# A Helical Minibinder Against MIX23

The starting design is a minibinder of 63 residues that lays two helices across a largely helical surface of its target, the protein MIX23.

Target sequence: MAAPSGGVNCEEFAEFQELLKVMRTIDDRIVHELNTTVPTASFAGKIDASQTCKQLYESLMAAHASRDRVIKNCIAQTSAVVKNLREEREKNLDDLTLLKQLRKEQTKLKWMQSELNVEEVVNDRSWKVFNERCRIHFKPPKNE

Starting binder: QSNFSYSIYERLLKEAIEGRIKYLEKKVKKGREDGDLSDEEIKELEKIIKILRRIMKRRFKNQ

The predicted pose of the binder on its target:
């Protein structure tokens, strides 16, 4: 058995949920920094605003990529568990414990998949604020 | 450049988890002292604290 990677145990759904909740607060902090630190006009030092926007851009990119990786890794691991439970259930059709385990894992998988839809909303909001505050100070690289 | 941003991101994540743990620990302490939280609510908060400490240990072993 391999050690859990990425610092999260996908078999423990509560651990996945709590990590994702905390990771999403990073966007809130970045949005706060955008609104309080980046001037709407370039009166207080253009170099600082451009560098701040670059750092916040890269932090948003990192935050979104890290959450995406956690969610997709846990979806893949839980999908494999579902597959194994289906195969075991086919060998033991009368085993109610296997059926309950399968239903539990299928429910977990559906919830994890729905978190990708939530990610789209969170990411969209964060990028809207970033673009509104930083478009006059920083131009993102063309191939993100 | 990406490596630089990832270093900043990892520090922000560590701080966010630490801050959440400290907040929850204070909430449990105050809830016990004031009686504002039920035993079940305290148990749920303590479970969350335990989960977050496990994540800290696993992900930021360290330093």
């Amino acid at each position: 058995m391999a050690a859990p990677s990425g610092g999260v145990n996908c078999e423990e759904f509560a651990e996945f949920q709590e990590l994702l909740k905390v990771m999403r607060t990073i966007d809130d902090r970045i949005v706060h920094e955008l609104n309080t630190t980046v001037p709407t006009a370039s009166f207080a030092g253009k170099i600082d605003a451009s560098q701040t926007c670059k750092q916040l851009y890269e932090s948003l990119m990192a935050a979104h990529a890290s959450r995406d990786r956690v969610i997709k890794n846990c979806i893949a691991q839980t999908s494999a568990v579902v597959k194994n439970l289906r195969e075991e259930r086919e060998k033991n059709l009368d085993d109610l414990t296997l059926l309950k385990q399968l239903r539990k894992e299928q429910t977990k998988l559906k919830w994890m998949q729905s978190e990708l839809n939530v990610e789209e909303v969170v990411n969209d909001r964060s990028w809207k604020v970033f673009n509104e505050r930083c478009r006059i100070h920083f131009k993102p690289p063309k191939n993100e | 450049q990406s490596n630089f941003s990832y270093s900043i991101y990892e520090r922000l994540l560590k701080e966010a988890i630490e801050g959440r743990i400290k907040y929850l620990e204070k909430k449990v302490k105050k809830g016990r002292e004031d009686g504002d939280l039920s035993d079940e609510e305290i148990k749920e908060l303590e479970k969350i604290i335990k989960i977050l400490r496990r994540i800290m240990k696993r992900r930021f072993k360290n330093q």

Residues below belong to the binder unless marked as the target's. On helix 1, Y9, L13 and I17 cover a hydrophobic patch formed by target V22, M23, I26, A62 and A63, while binder E15 forms a salt bridge with target R29. Helix 2 meets a more acidic surface. Its I48, I51 and I55 lie along target A14, E15, E18 and L19, and its R54 and R58 both pair with target E15.

All structures and outcomes described here are computational predictions, and none has been measured. Each variant is compared with its parent, the best design up to that point.

## Along the target helix from A14 to R29

The first variant combines Q1E, L12E and I51Y, and it ranks far worse than the parent. Position 1 has no stable target contact with either side chain, and E12 sits more closely against target I26 and R29 than leucine does. I51 rests on target A14, E15 and E18, whereas Y51 meets target N9 and E15. The binder shifts: R20 gains a salt bridge to target E18, but R54 loses its bridge to target E15, and I55 leaves target E15 and L19 for target G7. The bulky tyrosine may displace helix 2, although its effect is not isolated.

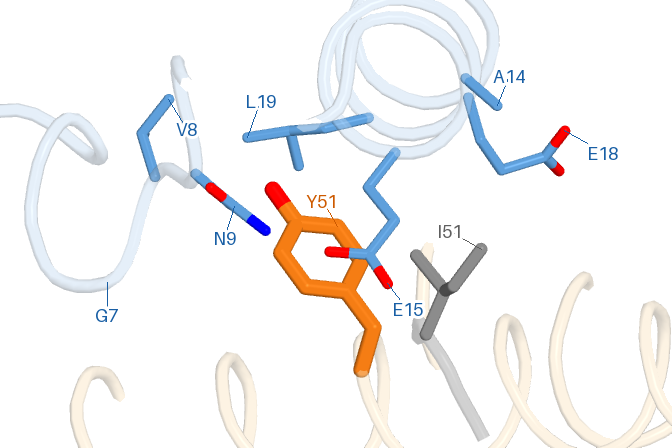
Substitution I51Y near target N9, A14, E15 and E18, with the old side chain in gray, the new one in orange and target residues in blue. Dashes in these pictures mark polar contacts in a single prediction; a bond that most other predictions lack is treated as absent in the text.

Together, Q1D, A16M and I48Q are predicted to be deleterious. Position 1 again stays out of the interface, and M16 reaches target T25, which alanine only grazes. However, Q48 largely gives up the contact of I48 with target E18, and R20 moves off target V22. These losses may outweigh the gain.

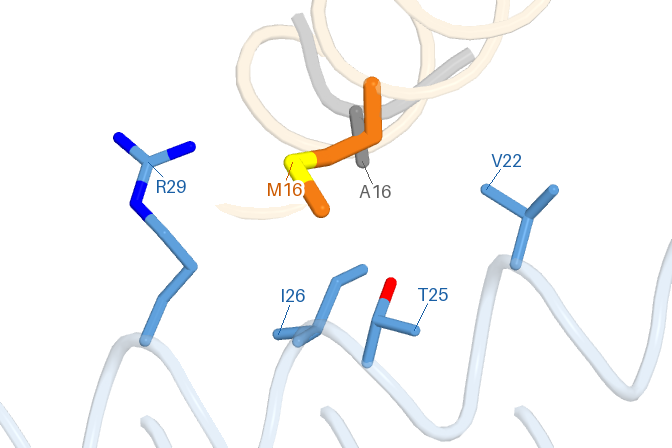
Substitution A16M beside target V22, T25, I26 and R29.

I48L alone also ranks worse. Leucine only brushes target E18, and I51 loses its contact with that residue, even as L52 settles against it and R20 forms a salt bridge to it. Since both leucine and glutamine loosen the contact at position 48, the β-branched shape of isoleucine may fit best against the glutamate's aliphatic stem.

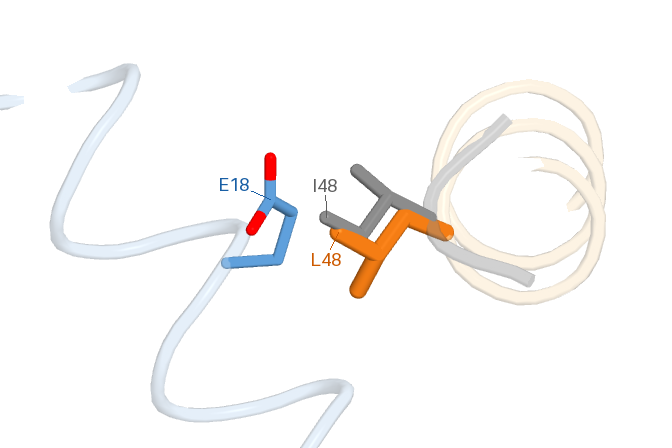
Substitution I48L next to target E18.

The predicted effect of I55N is negative. Asparagine stays against target L19 and exchanges nonpolar contact with target E15 for a hydrogen bond, while I51 loses target E18. A polar amide is costly to remove from water, and beside a leucine the new bond may not repay that cost.

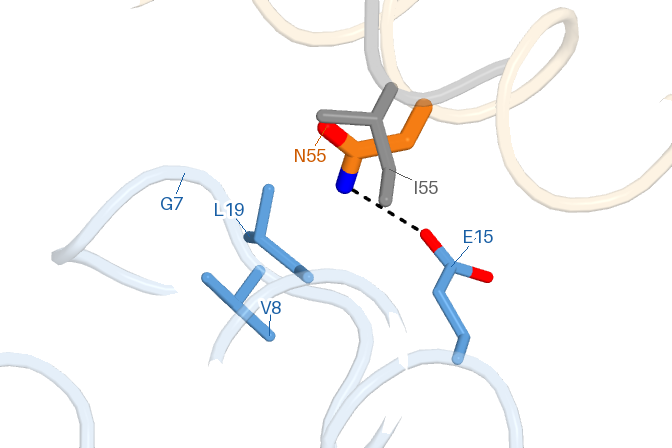
Substitution I55N among target G7, V8, E15 and L19.

At the same position, I55F is predicted to be neutral. The ring keeps target L19 but trades target E15 for target G7 and V8, and I51 again loses target E18. The added loop contacts may roughly balance the losses. The starting design remains the parent.

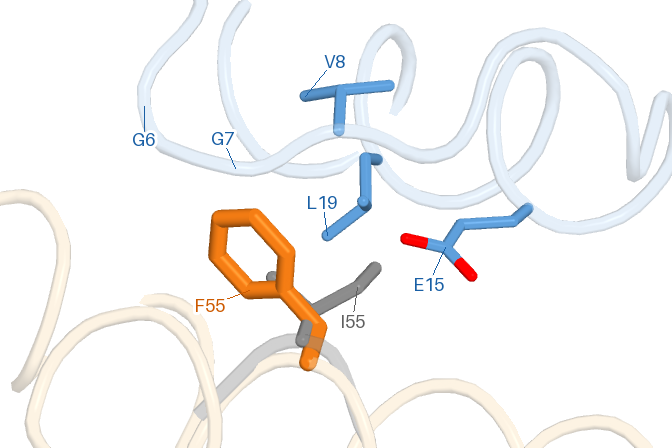
Substitution I55F with target G6, G7, V8, E15 and L19.

## The hydrophobic patch and neighbouring target E18

The variant carrying L12M, L13F and R59F ranks better and becomes the parent. Where L12 only skims target I26 and R29, M12 lies against both and reaches target I30. F13 retains the leucine's contacts with target M23 and I26 and adds target L19 and V22. R59F removes a positive charge from beside target R69 and sets a ring against target P4. Broader hydrophobic coverage and relief of charge repulsion are both plausible causes, but this variant cannot separate them.

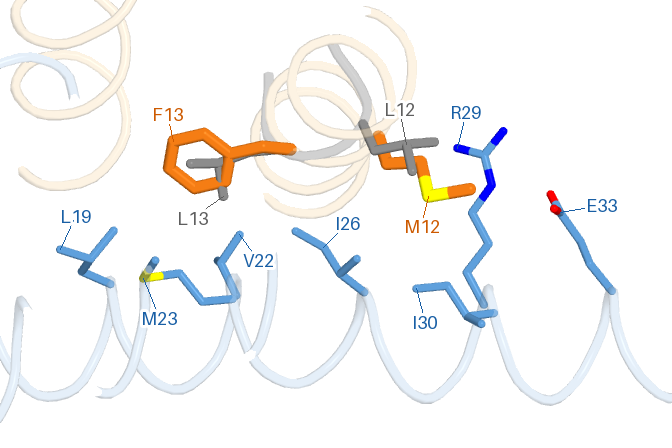
Substitutions L13F and L12M facing target L19, V22, M23, I26, R29 and I30.

L52N is predicted to be beneficial and is carried forward. Leucine makes only glancing contact with target E18 and V22, whereas asparagine rests against target E18 and hydrogen-bonds to it. R20 also gains contact with target K21. Unlike I55N, this substitution gives up little packing for its hydrogen bond, which may explain the different result.

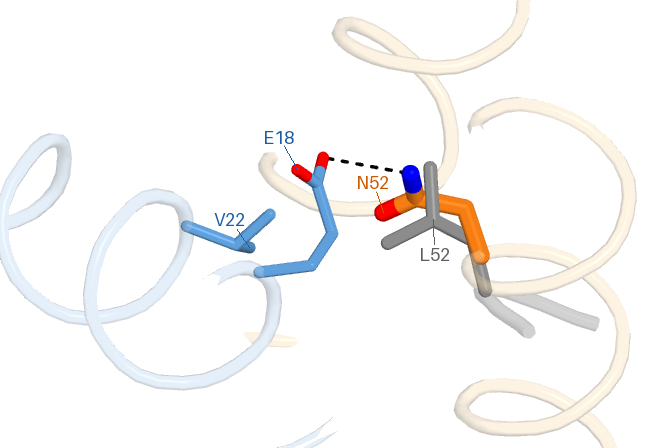
Substitution L52N beside target E18 and V22.

The reversion F13L leaves the ranking about the same, so the parent keeps F13. Leucine holds on to target I26 but loses target L19, V22 and M23. The contacts do not explain why this costs so little, but the outcome suggests that the ring is dispensable in this background.

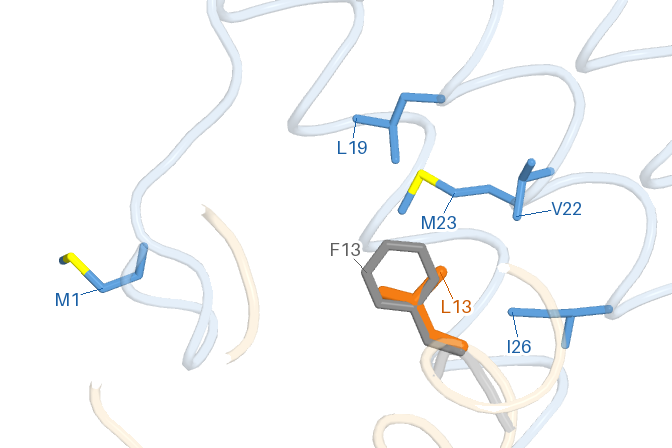
Substitution F13L with target L19, V22, M23 and I26.

## Around target Q55 and the target's N-terminus

Combining I8S, M12E and F59Y has a negative predicted effect. Serine loses the contact of I8 with target Q55. E12 forms a salt bridge with target R29 but gives up the methionine's packing against target I26, R29 and I30. Y59 touches target G7 in place of target M1, P4 and L19. Elsewhere, F4 leaves target Q55, Y6 leaves target A2, and S5 loses a hydrogen bond to target E58. Both variants containing E12 fare poorly, which is consistent with a nonpolar preference there, though neither tests it alone.

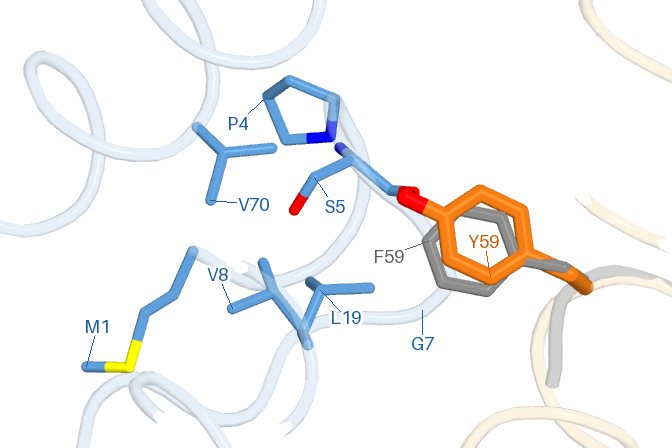
Substitution F59Y near target M1, P4, G7 and L19.

Y6F is predicted to be neutral and is not kept. The ring's contact moves from target A2 to target M1, so the tyrosine hydroxyl appears to contribute little in this parent.

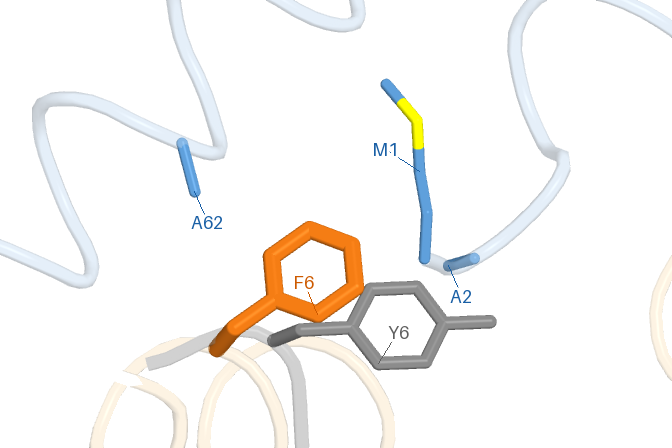
Substitution Y6F with target M1, A2 and A62.

## The acidic stretch from target E12 to E18

With F4H, R20Y and R54Y, the design ranks far worse. Its placement on the target cannot be modelled reliably, so the new contacts are unknown. In the parent, F4 touches target Q55, R54 pairs with target E15, and R20 pairs with target E18 while lying along target K21 and V22. Removing both arginines from an acidic surface is a likely cause, although F4H may also contribute.

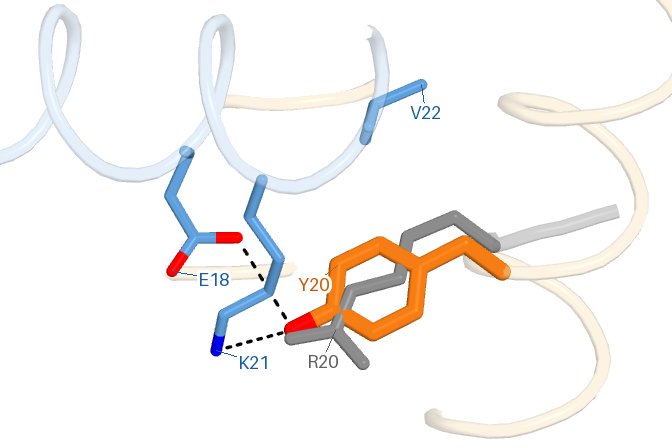
Substitution R20Y shown with target E18, K21 and V22.

Made in the current parent, I55F ranks better and is retained. Phenylalanine meets target E15, E18 and L19, just as isoleucine does, while S5 loses its hydrogen bond to target E58 and F13 loses target V22. These contacts do not account for the gain, though the larger ring may fill the site more completely. In the starting design, the same substitution turns toward the target's loop and is neutral, so its predicted value depends on the rest of the binder.

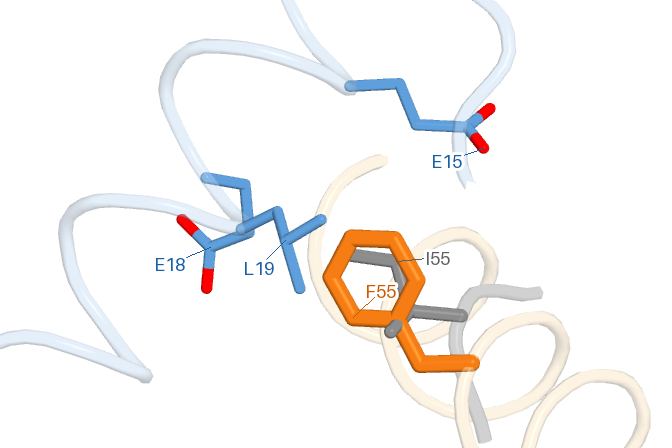
Substitution I55F against target E15, E18 and L19.

K47R makes no appreciable difference to the ranking and is not adopted. Lysine scarcely reaches target A14, and arginine finds no lasting partner. A conservative change at the rim probably has little to act on.

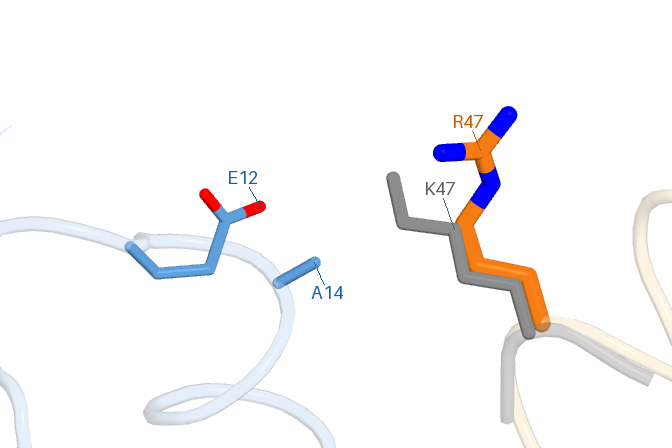
Substitution K47R near target E12 and A14.

## The loop at target G7 and the helix at target S66

S2V, I17A and R58K together are predicted to be strongly deleterious. Position 2 has no persistent contact before or after, and position 17 remains in marginal contact with target V22. K58 preserves the arginine's packing and backbone hydrogen bond at target G7 but loses the salt bridge to target E15. F13 regains target V22, while R20 loses it and F59 loses target L19. Lysine may be unable to span loop and helix as arginine does with its guanidinium group, and I17A could also weaken the binder's own core.

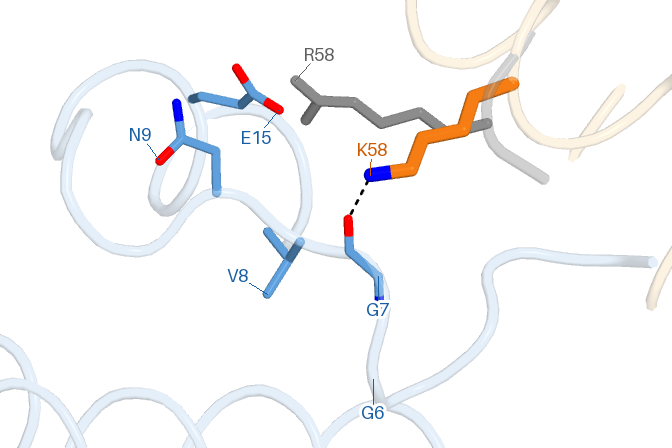
Substitution R58K beside target G7, V8, N9 and E15.

A variant with I8H, Y9F and F55R ranks far worse. H8 keeps target Q55 and adds hydrogen bonds to target E33 and S59. F9 retains target I26, A62 and A63 but loses target S66. R55 keeps only target L19, giving up target E15 and E18. I51 also leaves target A14 and E18, and R20 trades packing with target K21 for target E18. F13 gains target V22, and binder E15 gains a backbone hydrogen bond to target R29. The new bonds apparently fail to offset looser packing along helix 2, though no single substitution can be blamed.

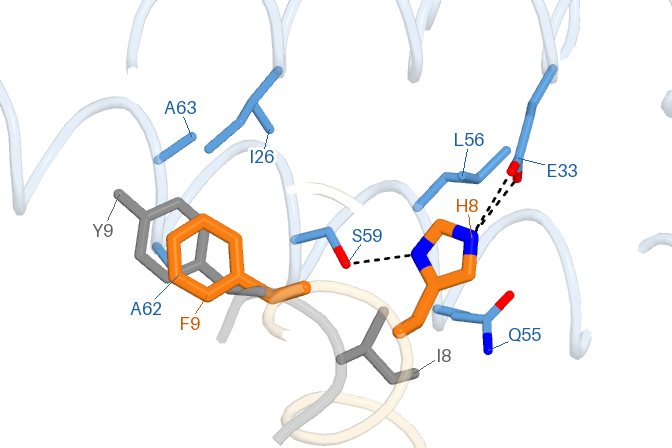
Substitutions Y9F and I8H among target I26, E33, Q55, S59, A62 and A63.

R58G alone is predicted to be deleterious. Glycine just grazes target G6, forfeiting the packing and hydrogen bond at target G7 and the salt bridge to target E15. I51 also loses target A14, and F59 loses target G7 and L19. The arginine therefore seems to anchor this end of helix 2, although glycine's low helix propensity may add to the penalty.

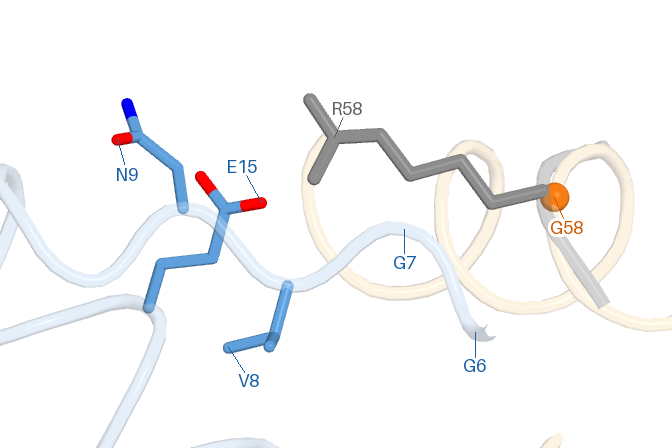
Substitution R58G with target G6, G7, V8, N9 and E15.

## The interface as a whole

The best design carries L12M, L13F, L52N, I55F and R59F. It ranks far better than the starting design, and its interface is predicted with confidence.

Final binder: QSNFSYSIYERMFKEAIEGRIKYLEKKVKKGREDGDLSDEEIKELEKIIKINRRFMKRFFKNQ

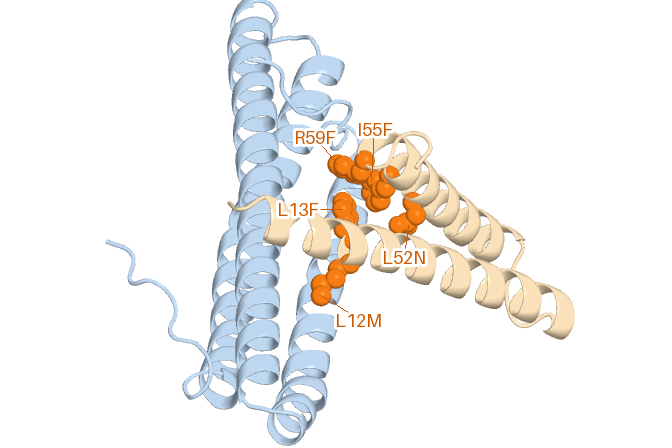
The whole final complex, with the target in pale blue, the binder in pale orange and side chains that differ from the start as orange spheres.

On helix 1, the predictions favor nonpolar coverage of the patch around target I26. Y9, M12 and F13 provide it, with leucine serving about as well at position 13. I8 against target Q55 and binder E15 paired with target R29 flank this patch.

Along the acidic stretch, they favor close packing bordered by complementary polar groups. That means isoleucine at 48 and 51, phenylalanine at 55, and an asparagine at 52 that hydrogen-bonds to target E18. Arginines at 20, 54 and 58 meet target E12, E15 and E18, while a nonpolar residue at 59 avoids a like charge near target R69. Single substitutions support the choices at 48, 52, 55 and 58, whereas the others on this stretch rest on combined changes and modelled contacts.

The predictions argue against removing these arginines, reshaping I48 or placing a polar residue at 55. With less certainty, they also disfavor a bulky ring at 51 and an acidic side chain at 12.